# Reading a Binder Interface, One Mutant at a Time

The target is excinuclease ABC subunit A from the Erythrobacter/Porphyrobacter group.

Target sequence: MRSTSLVGLCVLALASCGQAPEGLAEDSARNNKDGAVSVTTASLSATRSNPPEDQYIECVNAKPNGTTTRHFFIIYGGALKSYSSFRNYARDLCDPGQPDCAMGWQGDKIGSYSKNGNGVINQLLVDLDSMTMERAVTTAARGVEISQATCTASPLPEGIIID

Starting binder, the first baseline: DAALRRALAQLMPGAREAGELRRRLRDNPDLSPEERRRIEEQIRRIRRASDDPFDVVDEYLQENPGARPALRHYQPVFRRNLN

Every structure and every binding outcome below is a computer estimate based on predicted interfaces; none has been measured in a laboratory.

## 1. Val57→Met with Gln62→Arg

Problem: Both mutations sit on the binder's helix 2. Val57 rests against the target's Phe86, while Gln62 makes only slight contact with the target's Thr68, Thr69, Arg70 and Phe72. What happens when both side chains grow longer?

Solution: The pair is expected to hurt, so the baseline stays. The model places neither new side chain reliably. Perhaps Met57 is too large for the spot that Val57 fills beside Phe86.

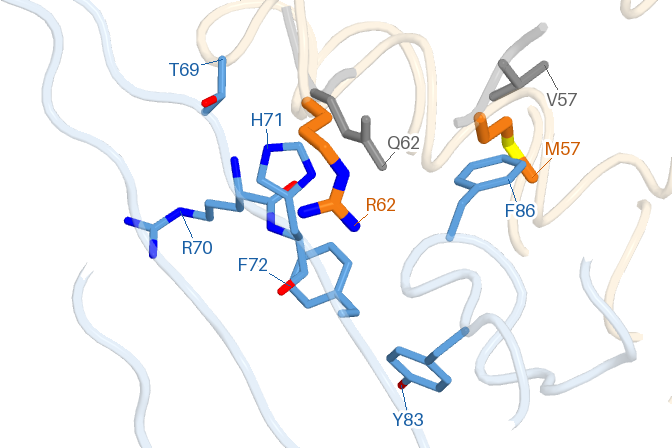
Val57→Met and Gln62→Arg laid onto the baseline's pose, with the old side chains gray, the new ones orange and target residues including Arg70, Phe72 and Phe86 blue. Only one of the repeated predictions is pictured each time, with dashes for its possible hydrogen bonds; only those that persist from model to model count as bonds in the text.

## 2. Leu61→Ile, Gln62→Trp, Gln75→Trp and Leu82→His

Problem: Leu61, on helix 2, touches the target's Phe86. Gln62 is the lightly engaged neighbor from before. On helix 3, Gln75 lies against Phe86 and hydrogen-bonds to its backbone, and Leu82 uses its own backbone to hydrogen-bond to the target's Arg87. Can all four change at once?

Solution: Predicted affinity is far lower, and the baseline is kept. No new side chain has a dependable position. Two bulky Trp residues may be hard to fit here, though four simultaneous mutations cannot be told apart.

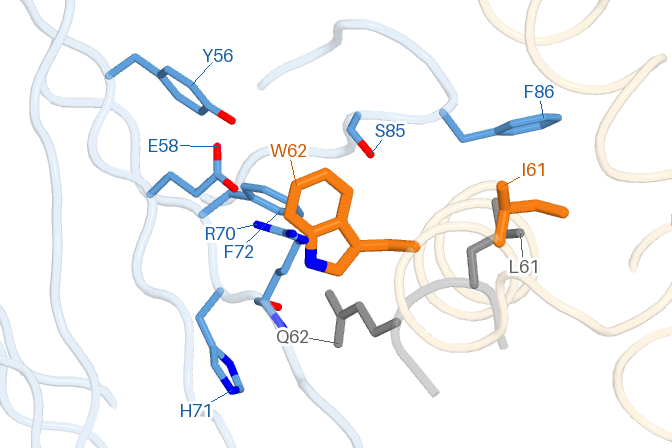
Gln62→Trp and Leu61→Ile laid onto the baseline's pose, near the target's Arg70, Phe72, Ser85 and Phe86.

## 3. Leu61→Trp with Arg79→His

Problem: Leu61 touches the target's Phe86. Arg79, on helix 3, lies along the target's Arg87 and hydrogen-bonds to the backbone of Ser85, Phe86 and Arg87. What does a larger aromatic at 61 do when paired with a shorter ring at 79?

Solution: This mutant is expected to hurt badly, and neither mutation is kept. The new contacts cannot be read with confidence. One plausible reason is that His79 is too short to keep all of Arg79's backbone hydrogen bonds.

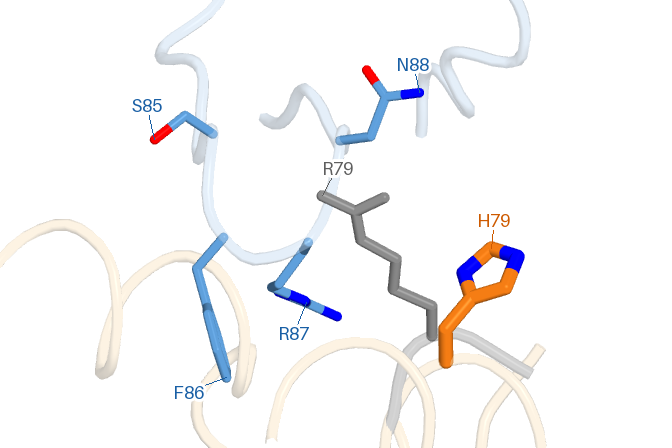
Arg79→His laid onto the baseline's pose, near the target's Ser85, Phe86, Arg87 and Asn88.

## 4. Asp58→His with Leu82→Trp

Problem: Asp58, on helix 2, touches the target's Ser84 and hydrogen-bonds to it. Leu82 reaches the target's Arg87 through its backbone alone. Does either place welcome a ring?

Solution: Predicted affinity is lower, so the baseline stands. Neither ring is confidently placed. The larger His58 may disturb the close contact with Ser84; at 82 the recorded bond comes from the backbone, so it says little about the side chain.

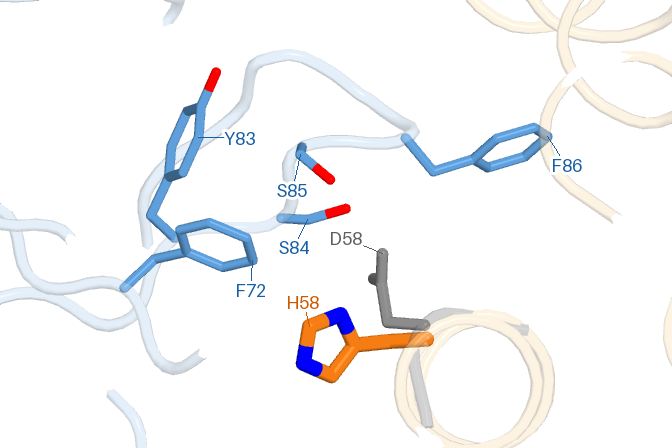
Asp58→His laid onto the baseline's pose, near the target's Phe72, Ser84, Ser85 and Phe86.

## 5. Arg6→Ile, Gln10→Ile, Gln62→Glu and Asn81→Met

Problem: Arg6 and Gln10 on helix 1, and Asn81 on helix 3, have no steady contact with the target. Gln62 has its slight ones, including the target's Arg70. Are such quiet positions free to change?

Solution: Not in this combination: the mutant is expected to hurt badly, and the baseline stays. The new side chains lack reliable positions, and the contacts do not explain the size of the drop. Charge alone would even have suggested that Glu62 suits Arg70.

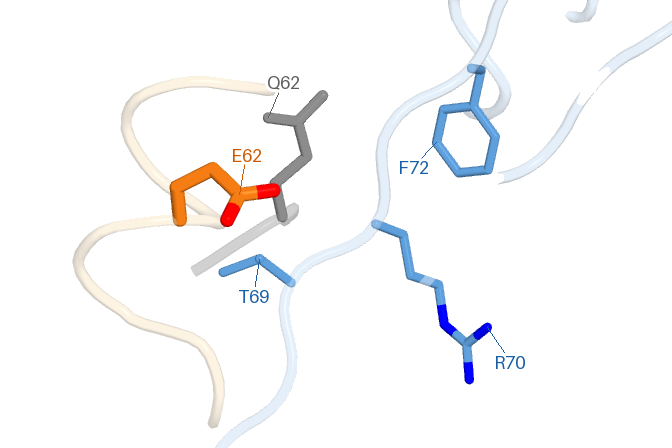
Gln62→Glu laid onto the baseline's pose, near the target's Thr69, Arg70 and Phe72.

## 6. Val57→Glu with Leu82→Asp

Problem: Val57 offers the target's Phe86 a small nonpolar surface, and Leu82 gives Arg87 a backbone hydrogen bond. What if both become acidic?

Solution: Predicted affinity falls a long way, and the baseline is unchanged. Neither acid can be placed with confidence. A charged Glu57 is probably a poor neighbor for the nonpolar ring of Phe86.

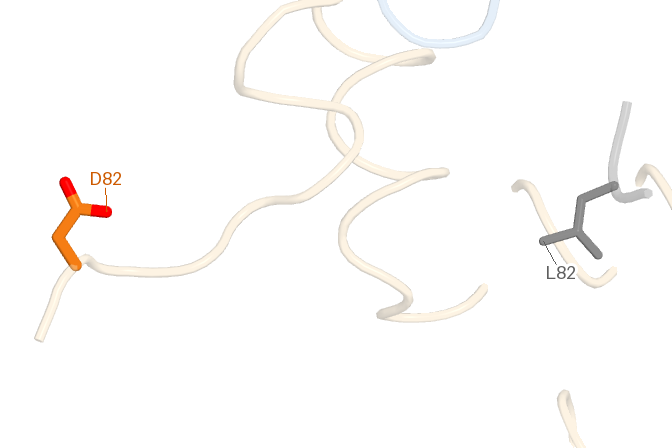
Leu82→Asp laid onto the baseline's pose, with no target residue close enough to be drawn.

## 7. Arg47→Gly with Val57→Phe

Problem: Arg47, on helix 2, hydrogen-bonds to the target's Tyr89 and forms a salt bridge with its Asp163. Val57 touches Phe86. Can a larger aromatic at 57 make up for an Arg replaced by Gly?

Solution: The trade is expected to hurt badly, so the baseline remains. The new arrangement is not modelled reliably, but Gly47 has no side chain with which to replace the salt bridge, which likely contributes.

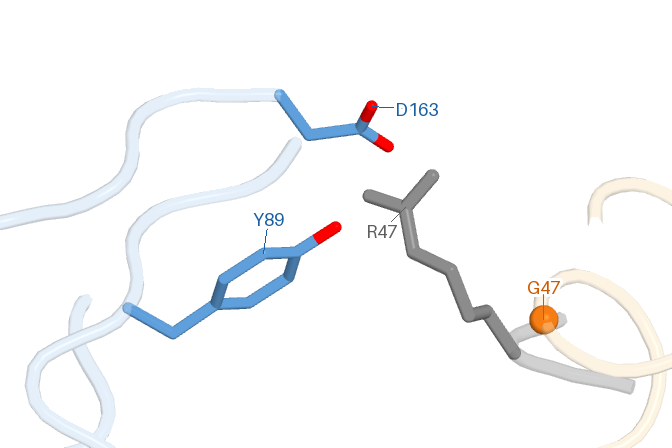
Arg47→Gly laid onto the baseline's pose, near the target's Tyr89 and Asp163.

## 8. Phe54→Met with Asn83→Phe

Problem: Phe54, on helix 2, covers the target's Phe86 and Arg87. Asn83, in the loop after helix 3, hydrogen-bonds to Arg87, both side chain and backbone, and touches Tyr89. What if one aromatic leaves and another arrives?

Solution: Predicted affinity is lower, and neither mutation is carried forward. Both new side chains are uncertain in position. Phe83 cannot form the side-chain hydrogen bonds that Asn83 makes, a likely part of the cost.

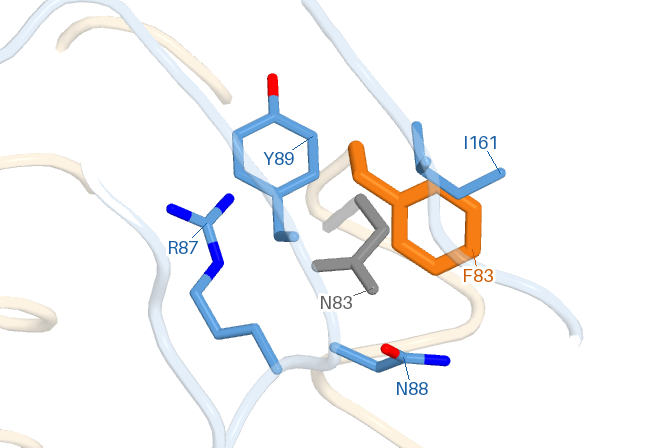
Asn83→Phe laid onto the baseline's pose, near the target's Arg87, Asn88, Tyr89 and Ile161.

## 9. Asp58→Tyr with Leu71→Phe

Problem: Asp58 hydrogen-bonds to the target's Ser84, and Leu71, on helix 3, touches its Phe86. Would two larger aromatics grip better?

Solution: The mutant is expected to hurt, leaving the baseline in place. The model does not settle where the rings go. Both mutations add bulk, and the interface may lack room for it.

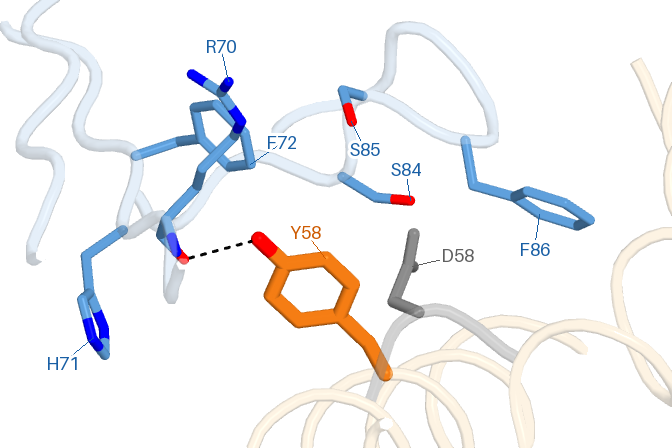
Asp58→Tyr near the target's Arg70, Phe72, Ser84, Ser85 and Phe86.

## 10. Phe54→Val with Phe78→Tyr

Problem: Phe54 covers the target's Phe86 and Arg87, and Phe78, on helix 3, also lies against Phe86. How much do these two rings matter as they are?

Solution: Predicted affinity is again lower, and the baseline holds. The new contacts are unclear. Val54 is smaller than Phe54 and probably covers less of Phe86, though Tyr78 may share the blame.

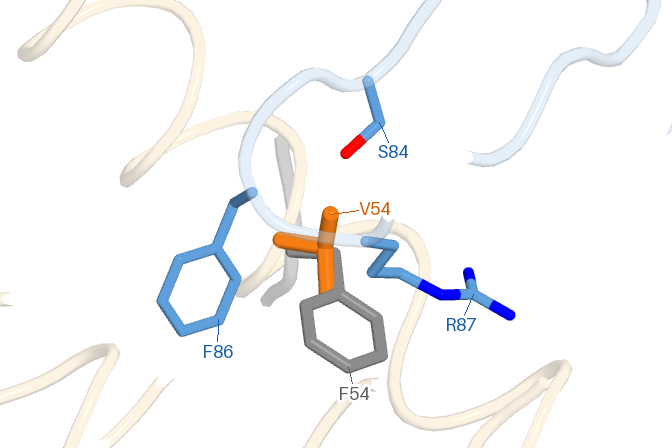
Phe54→Val near the target's Ser84, Phe86 and Arg87.

## 11. Val57→Ile, Asp58→Leu, Arg79→Leu and Leu82→Met

Problem: Val57 touches the target's Phe86; Asp58 hydrogen-bonds to Ser84; Arg79 hydrogen-bonds to the backbone of Ser85, Phe86 and Arg87; Leu82 bonds to Arg87 through its own backbone. Can nonpolar side chains take over all four places?

Solution: They are expected to hurt badly, and the baseline stays. None is placed reliably. Leu side chains cannot form hydrogen bonds, so those of Asp58 and Arg79 are probably missed.

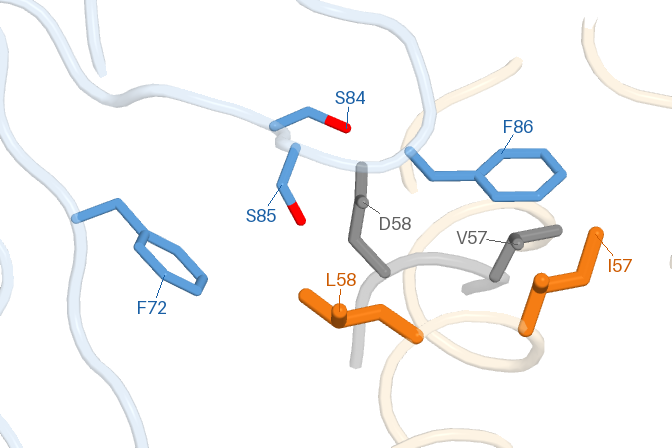
Asp58→Leu and Val57→Ile near the target's Phe72, Ser84, Ser85 and Phe86.

## 12. Asp51→Tyr, Leu61→Trp, Gln75→Leu and Arg79→His

Problem: Asp51, on helix 2, forms salt bridges with the target's Arg87 and Arg91. Leu61 touches Phe86, Gln75 touches it and bonds to its backbone, and Arg79 bonds to three backbone positions. Trp61 and His79 have already appeared as a pair; what happens when Tyr51 and Leu75 join them?

Solution: Predicted affinity is far higher, and all four mutations enter the new baseline. The pose shifts. Tyr51 lies against Arg91 without the salt bridges, Trp61 touches Ser85 and Phe86, Leu75 touches Phe86 and Arg87, and His79 keeps a hydrogen bond to Arg87's backbone. Leu82's backbone bond is lost. Wider nonpolar contact around Phe86 may outweigh the lost polar links. Since Trp61 and His79 fared badly without the other two, the gain seems to depend on the combination.

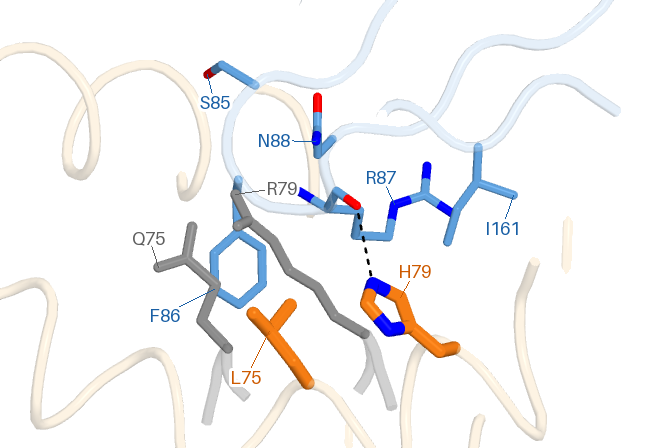
Arg79→His and Gln75→Leu near the target's Ser85, Phe86, Arg87, Asn88 and Ile161.

## 13. Gln62→Arg with Asn83→Ile

Problem: In the new baseline, Gln62 touches the target's Phe72 and Ser85 and hydrogen-bonds to Ser85. Asn83 hydrogen-bonds to Arg87 and touches Tyr89. Does Arg62 fare differently now, with Ile83 beside it in the test?

Solution: The pair is expected to hurt badly, so the baseline keeps Gln62 and Asn83. Neither replacement has a trustworthy position. Ile83 cannot hydrogen-bond to Arg87 through its side chain, which is a likely loss.

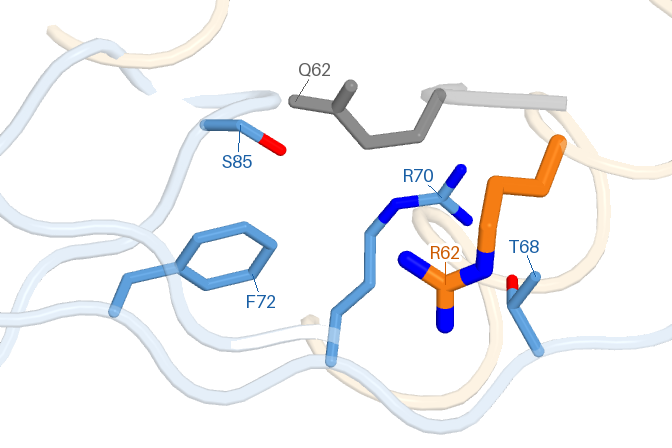
Gln62→Arg laid onto the baseline's pose, near the target's Thr68, Arg70, Phe72 and Ser85.

## 14. Arg48→Leu with Phe54→Gln

Problem: Arg48, on helix 2, forms a salt bridge with the target's Asp95. Phe54 covers Phe86 and Arg87. What if the charged residue turns nonpolar and the nonpolar one turns polar?

Solution: Predicted affinity is far lower, and the baseline does not change. The new side chains are not confidently placed. Uncharged Leu48 cannot pair with Asp95, and that probably matters, alongside the loss of Phe54's ring.

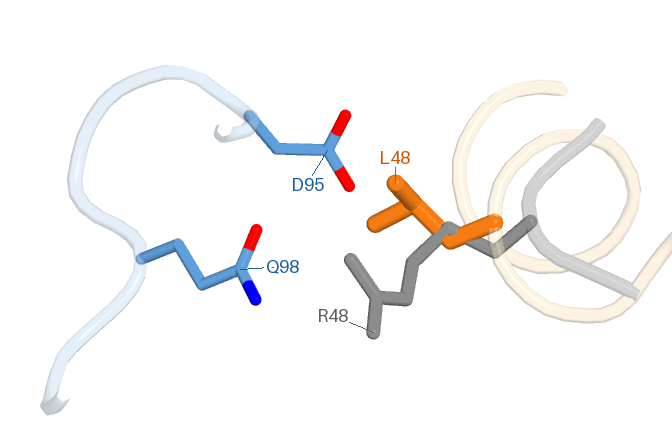
Arg48→Leu laid onto the baseline's pose, near the target's Asp95 and Gln98.

## 15. Glu34→Ala with Gln62→Arg

Problem: Glu34, on helix 2, has no steady contact with the target. Gln62 touches Phe72 and Ser85, with a hydrogen bond to Ser85. Arg62 returns with a new partner; does the partner matter?

Solution: This mutant is expected to help, and both mutations join the baseline. Arg62 keeps all of Gln62's contacts, despite sitting near the like-charged Arg70 of the target. Ala34 still touches nothing steadily. The contacts do not explain the gain, but the result suggests that Ile83, not Arg62, was the main trouble two mutants ago.

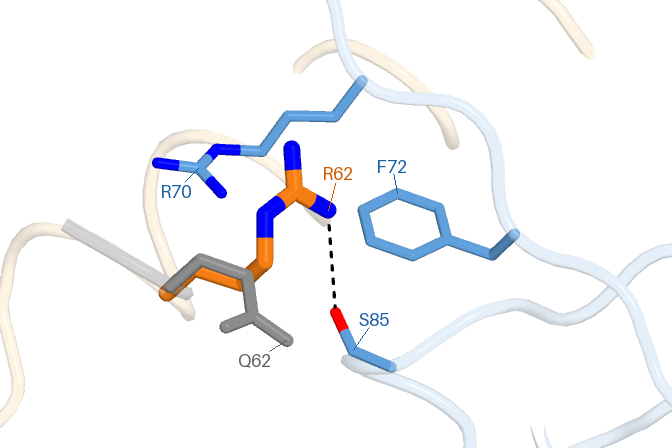
Gln62→Arg near the target's Arg70, Phe72 and Ser85.

## The final design

The last baseline is the best design overall, with predicted affinity far higher than the start. It carries Glu34→Ala, Asp51→Tyr, Leu61→Trp, Gln62→Arg, Gln75→Leu and Arg79→His.

Final binder: DAALRRALAQLMPGAREAGELRRRLRDNPDLSPAERRRIEEQIRRIRRASYDPFDVVDEYWRENPGARPALRHYLPVFHRNLN

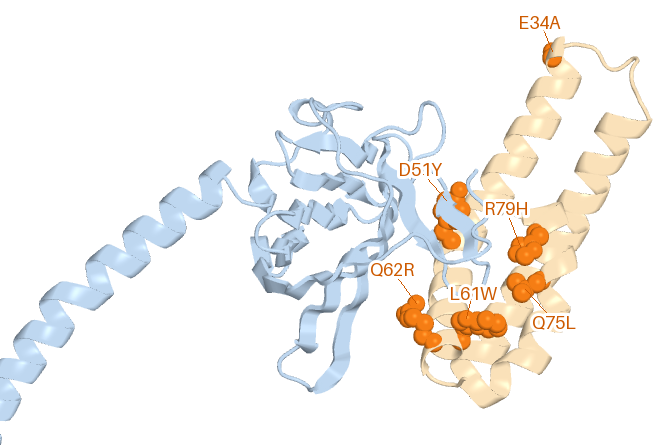
The whole final complex, with the target pale blue, the binder pale orange and the side chains that differ from the start shown as orange spheres.

## What this target wants from a binder

The predictions favor a nonpolar cradle around the target's Phe86, built from binder positions 54, 57, 61, 71, 75 and 78. Phe suits 54, where Met, Val and Gln all appear in weaker mutants. Compact Val suits 57, where Met, Glu, Phe and Ile do no better. Leu71 and Phe78 are best left alone, on thinner evidence. Trp61 and Leu75 look good together with Tyr51 and His79, but no mutant isolates any of them.

Around that cradle, polar partners matter. The predictions favor Arg47 facing Asp163, Arg48 facing Asp95, Asp58 beside Ser84, and Asn83 bonding to Arg87. Position 79 seems to need a side chain that can hydrogen-bond to the target's backbone. Arg62 is tolerated near Arg70 in the right company.

What to avoid is a charge against Phe86, nonpolar side chains at 58, 79 or 83, and the loss of Arg47 or Arg48. Leu82 is also safest unchanged, although the contacts do not show why. Most of these mutations were tested in company, so each lesson is a leaning, not a proof.